# A nanobody against a TrmB-family domain

The target was a protein from Thermoplasmata containing the N-terminal domain of a TrmB-type transcription regulator.

Target sequence: MFTWIFGENPFVKVLDFMTDHLDYDYSVSDIAEYSEVSRPSVYRVLPALLEKGIIAKTREVGNSTMYKLDTGNSVVRQMLKFDFELSRLIAESEKVPQATVQKTSAKKNARPQTRHSGVATFS

The binder was a nanobody of 115 residues, numbered sequentially here rather than by an antibody scheme.

Starting sequence: QVQLVESGGGLVQAGGSLRLSCAASGFPSRVNNYYWYRQAPGKEREWVAAINTVLGIREYADSVKGRFTISRDNAKNTVYLQMNSLKPEDTAVYYCYVYQGRQYWGQGTQVTVSA

Folding the sequences together gives this model.
């Protein structure tokens, strides 16, 4: 859970979205919508994530490039382990908003708008 | 609507076994990290076990290691806690917990271990 510890800037919001959504690949428009950052901000963030191998291009769908977190990358695997341990520590904190049977906010299922559902999670 | 639903609690004699389930539904994507917590009357909530389904990591509190096993059903968004060799000290309400954007807690399932 990266936004809790690192803040709500565009880089962290995109990273947090991608680490929580491992089943699908996403276009820039999908990433912008679901991470709640502008498309220009996503375009500024993605090159660094690609260069570090944190995300990878998976395929082209029409005029859209699709992106996915690279769970085979050793740095990514350490990030996922950190997230796993941090989420336990957060469970013991009184400062984090809690949601039990509350309705989700305006956000809907984070399915890519430019792809078929059910695409395999490994690329 | 996001939900975590625990089940499988009950009354059991010391030395017995129970299997708890946590079913997750309504989440925007598949849940990868599941956590079990428990809270006995008058005590603070404590961590029991956790699983990361992507990395295949399972972790346990020292007090339950070797007796409890966390597992998942790949075909369902469901995680299990197999509790063996139960002790009166294991008596508590058991909660399933997920963090995805914010904290999500189930309503809890009561486990009572009689001497």
């Amino acid at each position: 859970m990266f936004t809790w510890i690192f803040g709500e800037n565009p880089f962290v919001k995109v990273l947090d979205f991608m680490t929580d959504h491992l089943d699908y690949d996403y276009s820039v428009s999908d990433i912008a919508e679901y991470s709640e950052v502008s498309r220009p901000s996503v375009y500024r963030v993605l090159p660094a994530l690609l260069e570090k191998g944190i995300i990878a291009k998976t395929r082209e769908v029409g005029n859209s490039t699709m992106y996915k977190l690279d769970t085979g990358n050793s740095v990514v695997r350490q990030m996922l382990k950190f997230d796993f341990e941090l989420s336990r520590l957060i469970a013991e904190s009184e400062k984090v908003p809690q949601a039990t049977v509350q309705k989700t906010s305006a956000k809907k299922n984070a399915r890519p708008q430019t792809r078929h559902s059910g695409v395999a999670t490994f690329s | 609507q996001v939900q975590l639903v625990e089940s499988g609690g009950g009354l059991v004699q010391a030395g017995g076994s129970l299997r708890l389930s946590c079913a997750a539904s309504g989440f925007p994507s598949r849940v990868n990290n599941y956590y079990w917590y428990r809270q006995a009357p008058g005590k603070e909530r404590e961590w029991v076990a956790a699983i990361n389904t992507v990395l295949g990591i399972r972790e346990y509190a020292d007090s339950v290691k070797g007796r409890f096993t966390i597992s998942r059903d790949n075909a369902k968004n469901t995680v299990y806690l197999q509790m063996n060799s139960l002790k009166p000290e294991d008596t508590a309400v058991y909660y399933c917990y997920v963090y995805q954007g914010r904290q999500y807690w189930g309503q809890g399932t009561q486990v009572t271990v009689s001497a």

The site centred on a target helix running from Arg77 to Glu92, with Phe84 near its middle. It also took in the segment from Asp20 to Asp23, the N-terminus and a loop beyond the helix. All structures and binding effects here are model predictions, and experiments might show otherwise.

Each step mutated the parent sequence, meaning the best design up to that point, and was compared with it.

## The CDR1 edge and the far end of the helix

The first step combined P28L and I51P. The binder's Pro28 in CDR1 had only grazed target His21, Asn109 and Ala110, and its Ile51 in CDR2 had grazed Phe84. Predicted binding deteriorated sharply. Leu28 settled against target His21 and Tyr34, but the binder shifted, losing hydrogen bonds to the backbone of Asp20 and Phe84. Proline may have distorted the strand leading into CDR2, though either mutation could have been responsible.

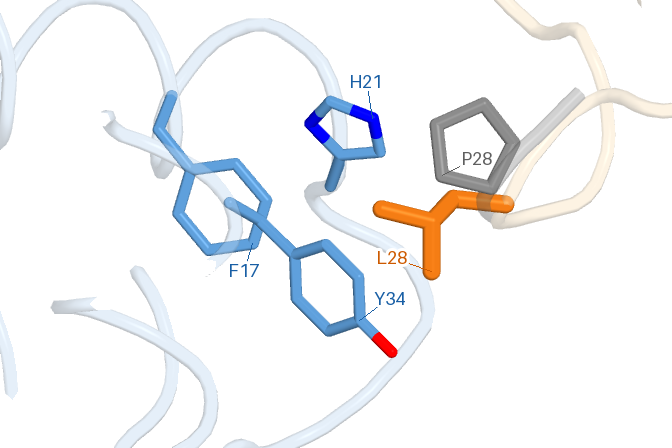
P28L near target Phe17, His21 and Tyr34, with the old binder laid onto the new pose, the old side chain gray, the new one orange and target residues blue. In every panel, a dashed line is a polar contact in that particular model; some don't hold up in repeat predictions, and the text doesn't count them.

Next came R30G with Q103F. The binder's Arg30 had formed a salt bridge with target Asp23, while its Gln103 in CDR3 had hydrogen-bonded to the Ile90 backbone and run along residues 96 to 99. One would expect this variant to bind about as tightly as the parent. Gly30 reached Asp23 through its backbone, and Phe103 lay against target Met1, Ser87, Ile90 and Ala91, perhaps offsetting the losses. Neither mutation was kept.

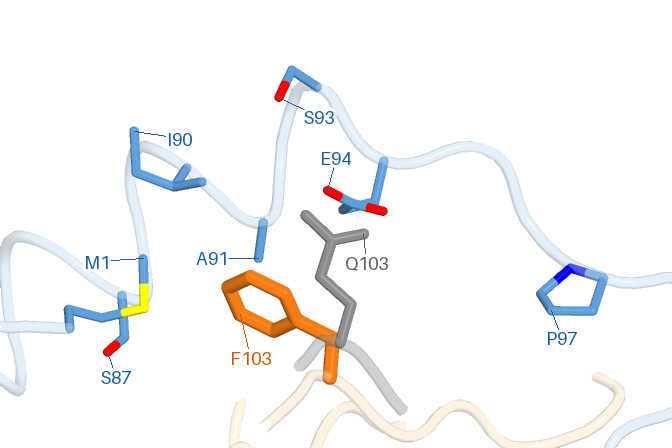
Q103F with target Met1, Ser87, Ile90 and Ala91.

G26M and N33P were paired in CDR1, where Gly26 had no lasting target contact and Asn33 rested on target Phe84. On this prediction, they would make binding much weaker. Met26 found no partner and Pro33 still touched Phe84, but the pose moved and binder Ser29 lost its bond to the Asp20 backbone. Removing a glycine and adding a proline both restrict a backbone, which may have reshaped the loop.

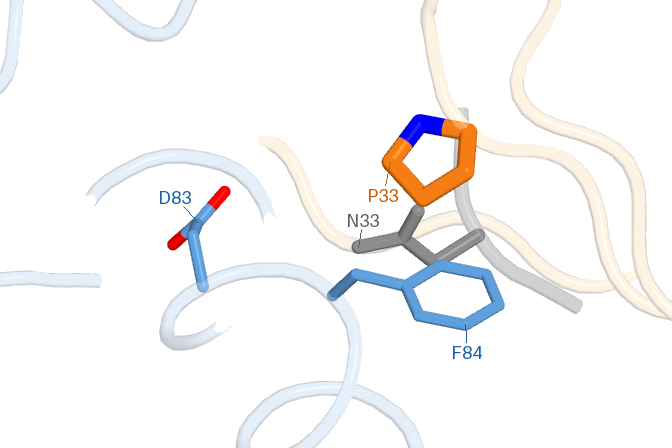
N33P beside target Asp83 and Phe84.

## The face of the helix and its flanks

Y35G came with V54I. The binder's Tyr35 had covered target Phe84, Ser87 and Arg88 and hydrogen-bonded to the Phe84 backbone, while its Val54 touched Leu22. The pair rendered the binder less potent in the model. Ile54 additionally reached target Thr71, but Gly35 held nothing. A gap over the helix was a plausible cause, although the mutations were not separated.

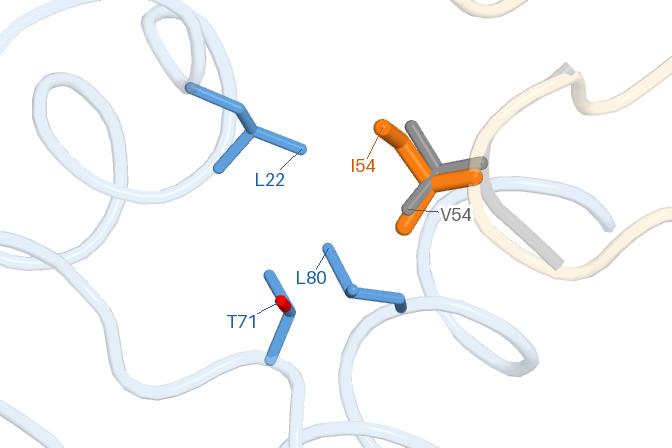
V54I among target Leu22, Thr71 and Leu80.

Y97H replaced a CDR3 tyrosine that had lain on target Ser87 and Ala91 and bonded to the Ser87 backbone. Predicted binding held steady, and the parent stayed. His97 retained only Ala91, whose backbone gained a hydrogen bond from binder Arg45, so the Ser87 contact appeared replaceable.

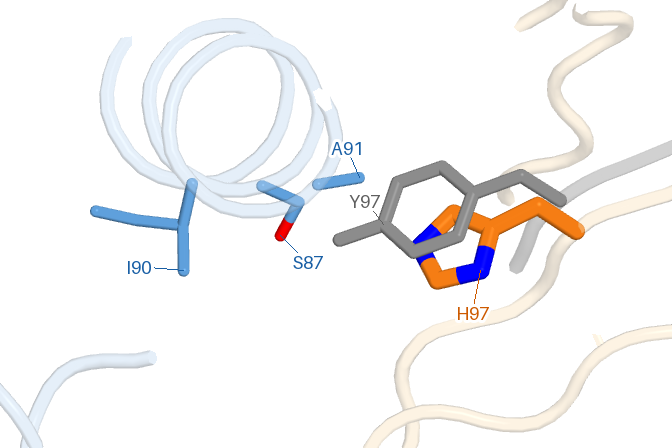
Y97H near target Ser87, Ile90 and Ala91.

Q103A removed the binder glutamine that had met target Ile90 and the loop after the helix. One would expect much the same affinity from this variant, which was not kept. Ala103 merely brushed target Glu94, suggesting that the glutamine's contacts had contributed little.

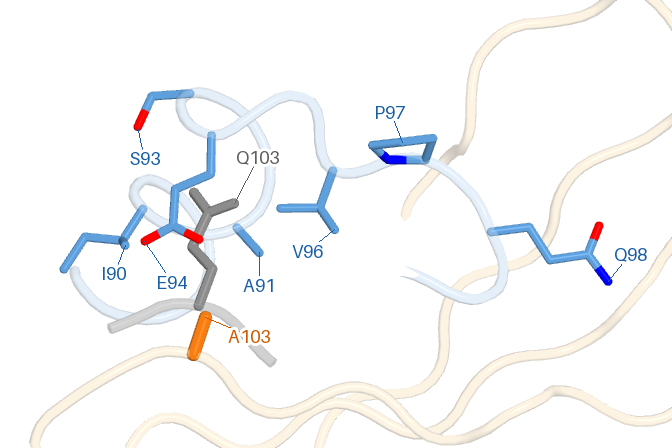
Q103A by target Ile90, Glu94 and Val96 to Gln98.

Y35W and N52T changed binder residues that both touched target Phe84, Tyr35 also covering Ser87 and Arg88. Modelled binding became far weaker. Both replacements still met Phe84, but the hydrogen bond from position 35 disappeared, and binder Ile57 and Glu59 came off the ring. The larger indole or the branched threonine may have crowded this spot.

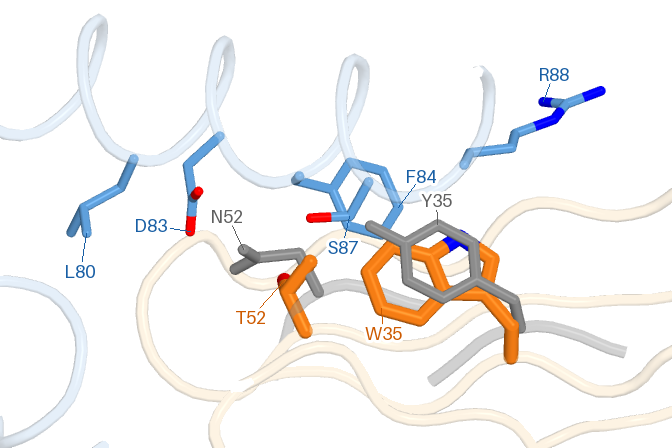
Y35W and N52T around target Phe84, Ser87 and Arg88.

A50K was combined with V54I in CDR2, where Ala50 had touched target Phe84 and Val54 had touched Leu22. Together they lowered the predicted potency. Lys50 formed a salt bridge with target Glu85 but sat near the like charge of Arg88, and binder Glu59 left Phe84. Ile54 stayed on Leu22. Repulsion or crowding may have outweighed the bridge, but V54I had now appeared in two weaker variants and could not be cleared.

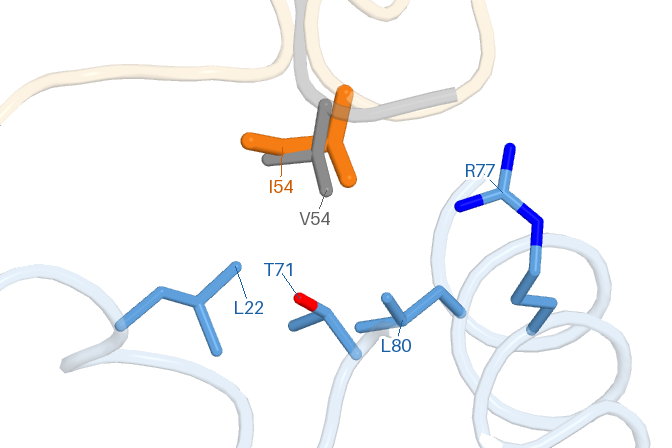
V54I with target Leu22, Thr71, Arg77 and Leu80.

I57Q accompanied Q103G. The binder's Ile57 had lain across target Lys81 and Phe84, and its Gln103 along Ile90 and the following loop. Predicted binding deteriorated. Gln57 kept only Phe84, Gly103 scarcely reached Glu94, and the pose shifted. Since alanine had been tolerated at 103, the polar residue at 57 was suspect, though glycine could also have loosened CDR3.

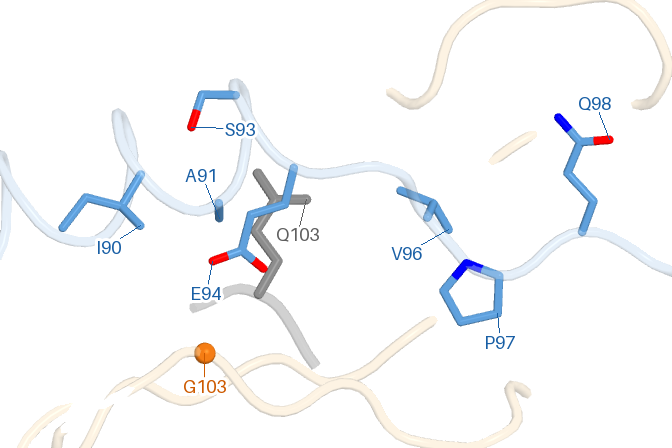
Q103G by target Ile90, Glu94 and Val96 to Gln98.

## Around Leu22 and the target's N-terminus

N32Y was paired with Y99F. The binder's Asn32 had hardly reached target Thr19 and Leu22, while its Tyr99 rested on Met1 and Ile90. One would expect this variant to bind more tightly, and it became the parent sequence, carrying both mutations forward. Tyr32 lay against target Leu22 and Asp23, hydrogen-bonding to their backbone and to the Asp23 side chain. Phe99 added Trp4 to its partners. The longer reach at 32 and a less polar ring in the hydrophobic patch at 99 could each have helped.

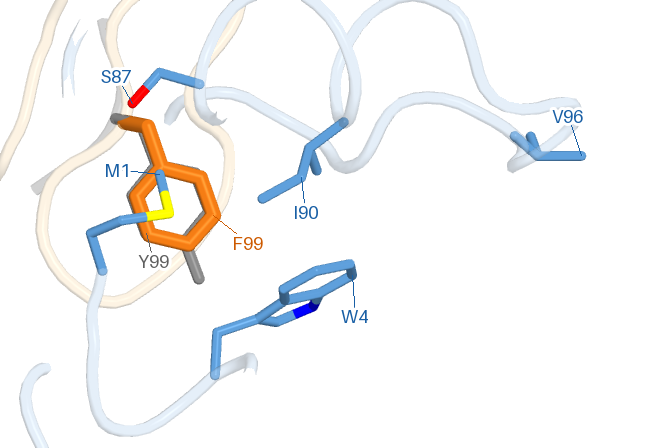
Y99F among target Met1, Trp4, Ser87, Ile90 and Val96.

## CDR2 and the helix beneath it

L55M altered the binder leucine nestled among target Arg77, Leu80 and Lys81. On this prediction, it would make binding weaker. Met55 kept the same partners, although a distant bond from binder Arg102 to target Gln102 vanished. The local contacts did not explain the decline; perhaps the branched, less flexible leucine fitted better.

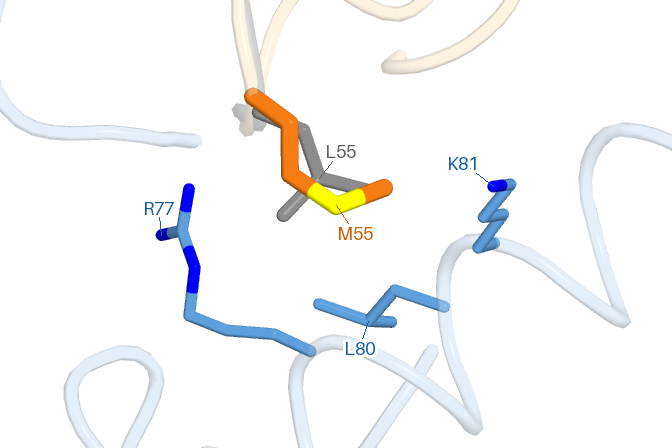
L55M against target Arg77, Leu80 and Lys81.

A50F and Y97N were made together, the binder's Ala50 having touched target Phe84 and its Tyr97 having touched Ser87 and Ala91. They rendered the binder far less potent in the model. No reliable binding arrangement emerged, so new contacts could not be read. A clash at 50 and lost packing at 97 were both possible.

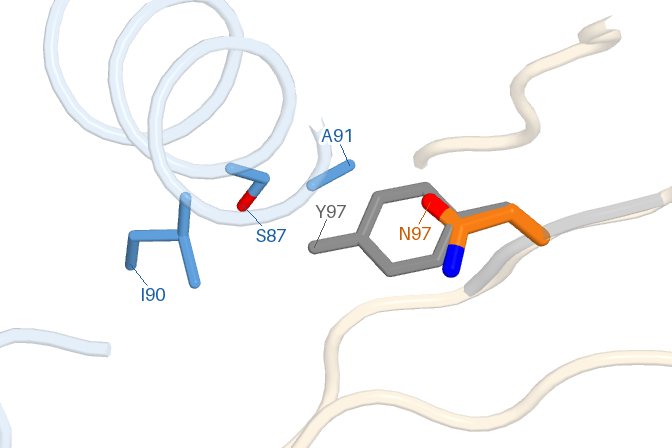
Y97N near target Ser87, Ile90 and Ala91, with the variant laid onto the earlier design's pose.

R58L changed a CDR2 residue with no persistent target contact. Predicted binding held steady, and the parent was retained. Leu58 likewise found no partner, as expected of a position outside the interface.

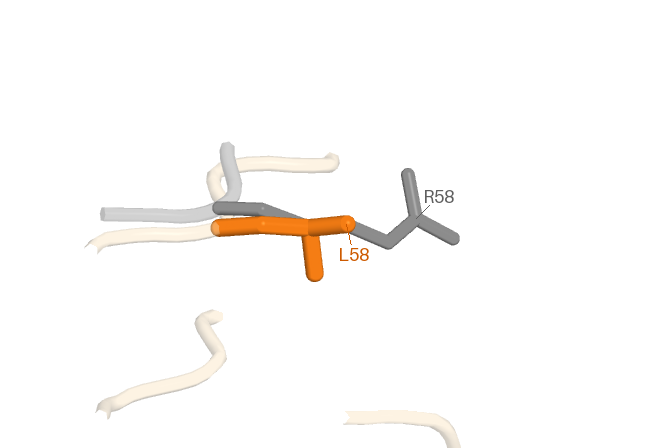
R58L, with no target residue close enough to be drawn.

L55D put an acid in place of the binder leucine lying on target Arg77, Leu80 and Lys81. One would expect far weaker binding from this variant. Asp55 formed a salt bridge with Arg77, but the packing was gone, and binder Val54 and Ile57 lost Leu22 and Phe84. Despite its basic residues, this patch apparently offered mainly a hydrophobic surface, built from Leu80 and the aliphatic stems of the arginine and lysine.

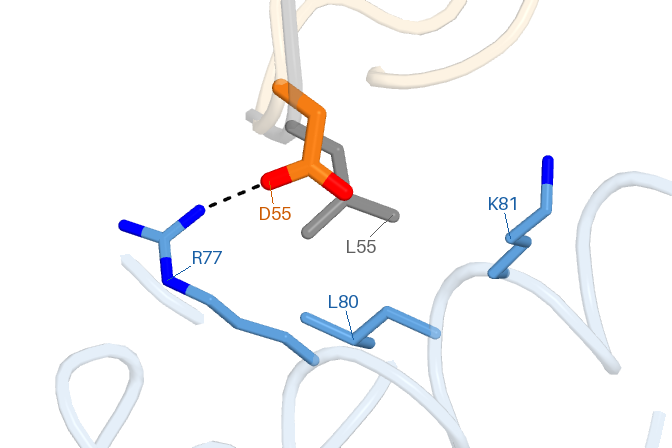
L55D beside target Arg77, Leu80 and Lys81.

## Over Phe84, Ser87 and Ile90

Y35L came with the reversion F99Y. The binder's Tyr35 had spanned target Phe84, Ser87 and Arg88, and its Phe99 had met Met1, Trp4 and Ile90. On this prediction, binding would be little different, so the parent stood. Leu35 kept Ser87 and Arg88 without the bond to Phe84, and Tyr99 lost Trp4. Moderate hydrophobic bulk seemed sufficient at 35.

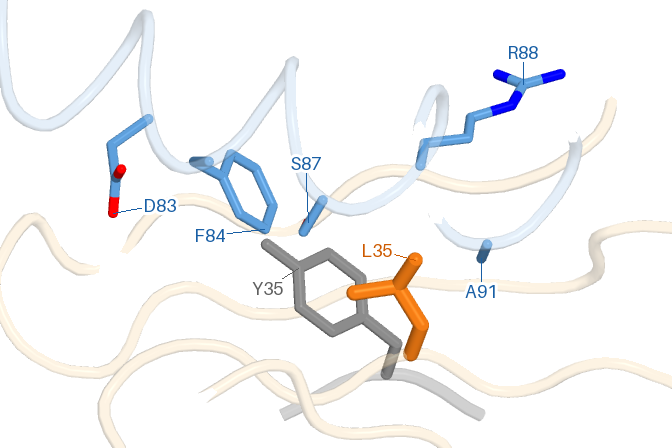
Y35L over target Phe84, Ser87 and Arg88.

Y35E alone then replaced that same tyrosine, with its packing and its bond to the target's Phe84 backbone. It rendered the binder much less potent by prediction. Glu35 hydrogen-bonded to target Ser87 and touched Arg88 without forming a salt bridge, while binder Tyr37 lost Glu92. Burying a poorly compensated charge was the likely cost, consistent with leucine being tolerated.

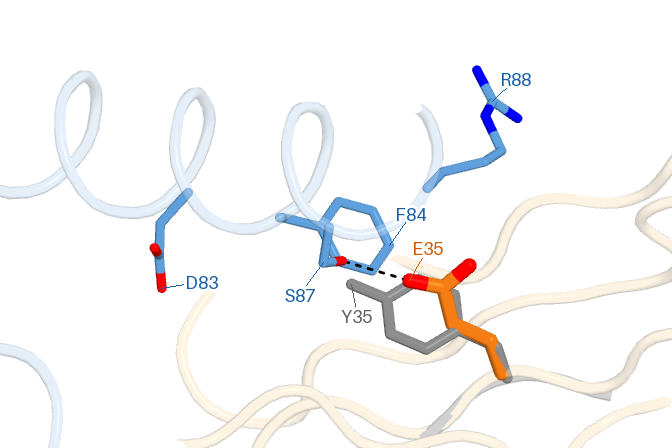
Y35E over target Phe84, Ser87 and Arg88.

N52S was joined with F99Y, changing the binder asparagine on target Phe84 and the phenylalanine on Met1, Trp4 and Ile90. Computed binding stayed about level, and neither was kept. Ser52 still touched Phe84, and Tyr99 exchanged Trp4 for Ser87. A small polar residue appeared adequate at 52.

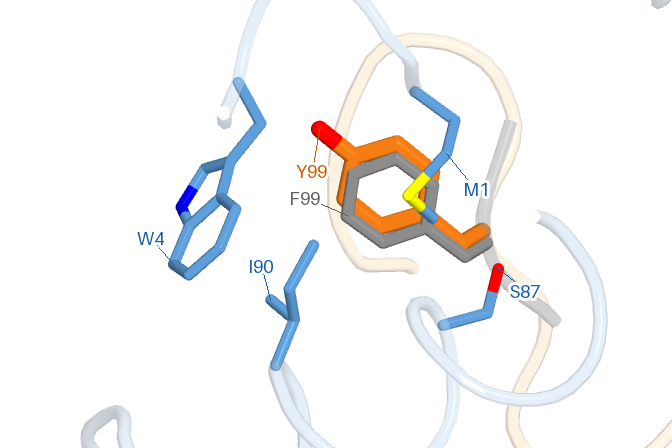
F99Y with target Met1, Trp4, Ser87 and Ile90.

## The Met1 patch and Asp20

G26S was also paired with F99Y. The binder's Gly26 had been clear of the target, and its Phe99 had occupied the patch of Met1, Trp4 and Ile90. One would again expect similar affinity, and the parent remained. Ser26 made no lasting contact, and Tyr99 held only Met1. The repeated tolerance of this reversion suggested that Tyr32 had supplied most of the earlier gain, although N32Y was never tested alone.

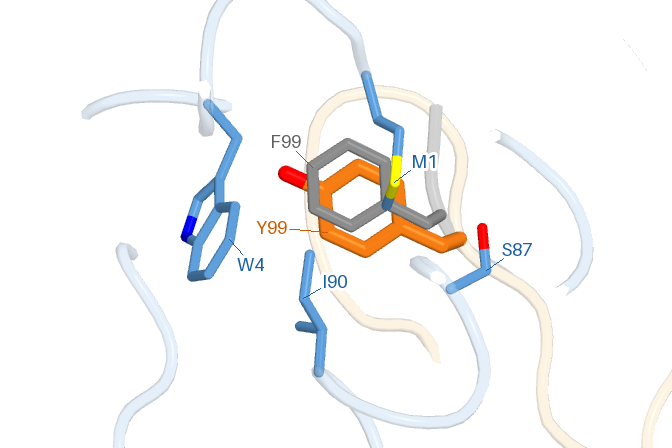
F99Y near target Met1, Trp4, Ser87 and Ile90.

Q100R lengthened a CDR3 residue that had only skimmed target Asp20. On this prediction, it would make binding stronger, and it was carried forward. Arg100 lay against Asp20, forming a salt bridge and a hydrogen bond to its backbone, while binder Tyr32 gave up its bond to the Asp23 side chain. Arginine probably supplied both the reach and the complementary charge, with little existing packing to sacrifice.

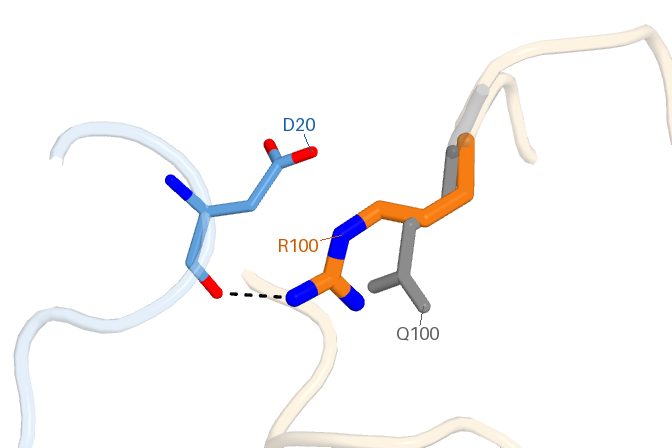
Q100R beside target Asp20.

## What this target wants from a binder

The best design carried N32Y, Y99F and Q100R. Its interface was modelled with confidence, and it was predicted to bind far better than the starting nanobody.

Final sequence: QVQLVESGGGLVQAGGSLRLSCAASGFPSRVYNYYWYRQAPGKEREWVAAINTVLGIREYADSVKGRFTISRDNAKNTVYLQMNSLKPEDTAVYYCYVFRGRQYWGQGTQVTVSA

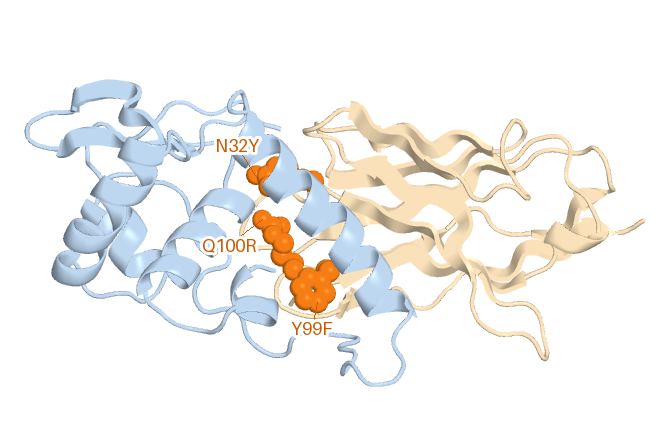
The whole final complex, with the target pale blue, the binder pale orange and side chains that differ from the start as orange spheres.

The predictions favored preserving the packing along the target helix. That meant leucine at binder position 55 against Arg77, Leu80 and Lys81, and tyrosine or leucine at 35 over Ser87 and Arg88. Less certainly, it meant small residues at 50 and 52 and a hydrophobic one at 57 around target Phe84. Binder positions 97 and 99 were compatible with more than one kind of ring, while 58 and 103 were permissive.

The predicted gains came with longer side chains where the binder had barely reached the target: arginine at 100 for Asp20 and, probably, tyrosine at 32 for Leu22. The predictions disfavored acids at 35 and 55, even beside target arginines. With the caution due to paired mutations, they also argued against glycine or tryptophan at 35, bulk at 50, isoleucine at 54, and proline at 33 or 51.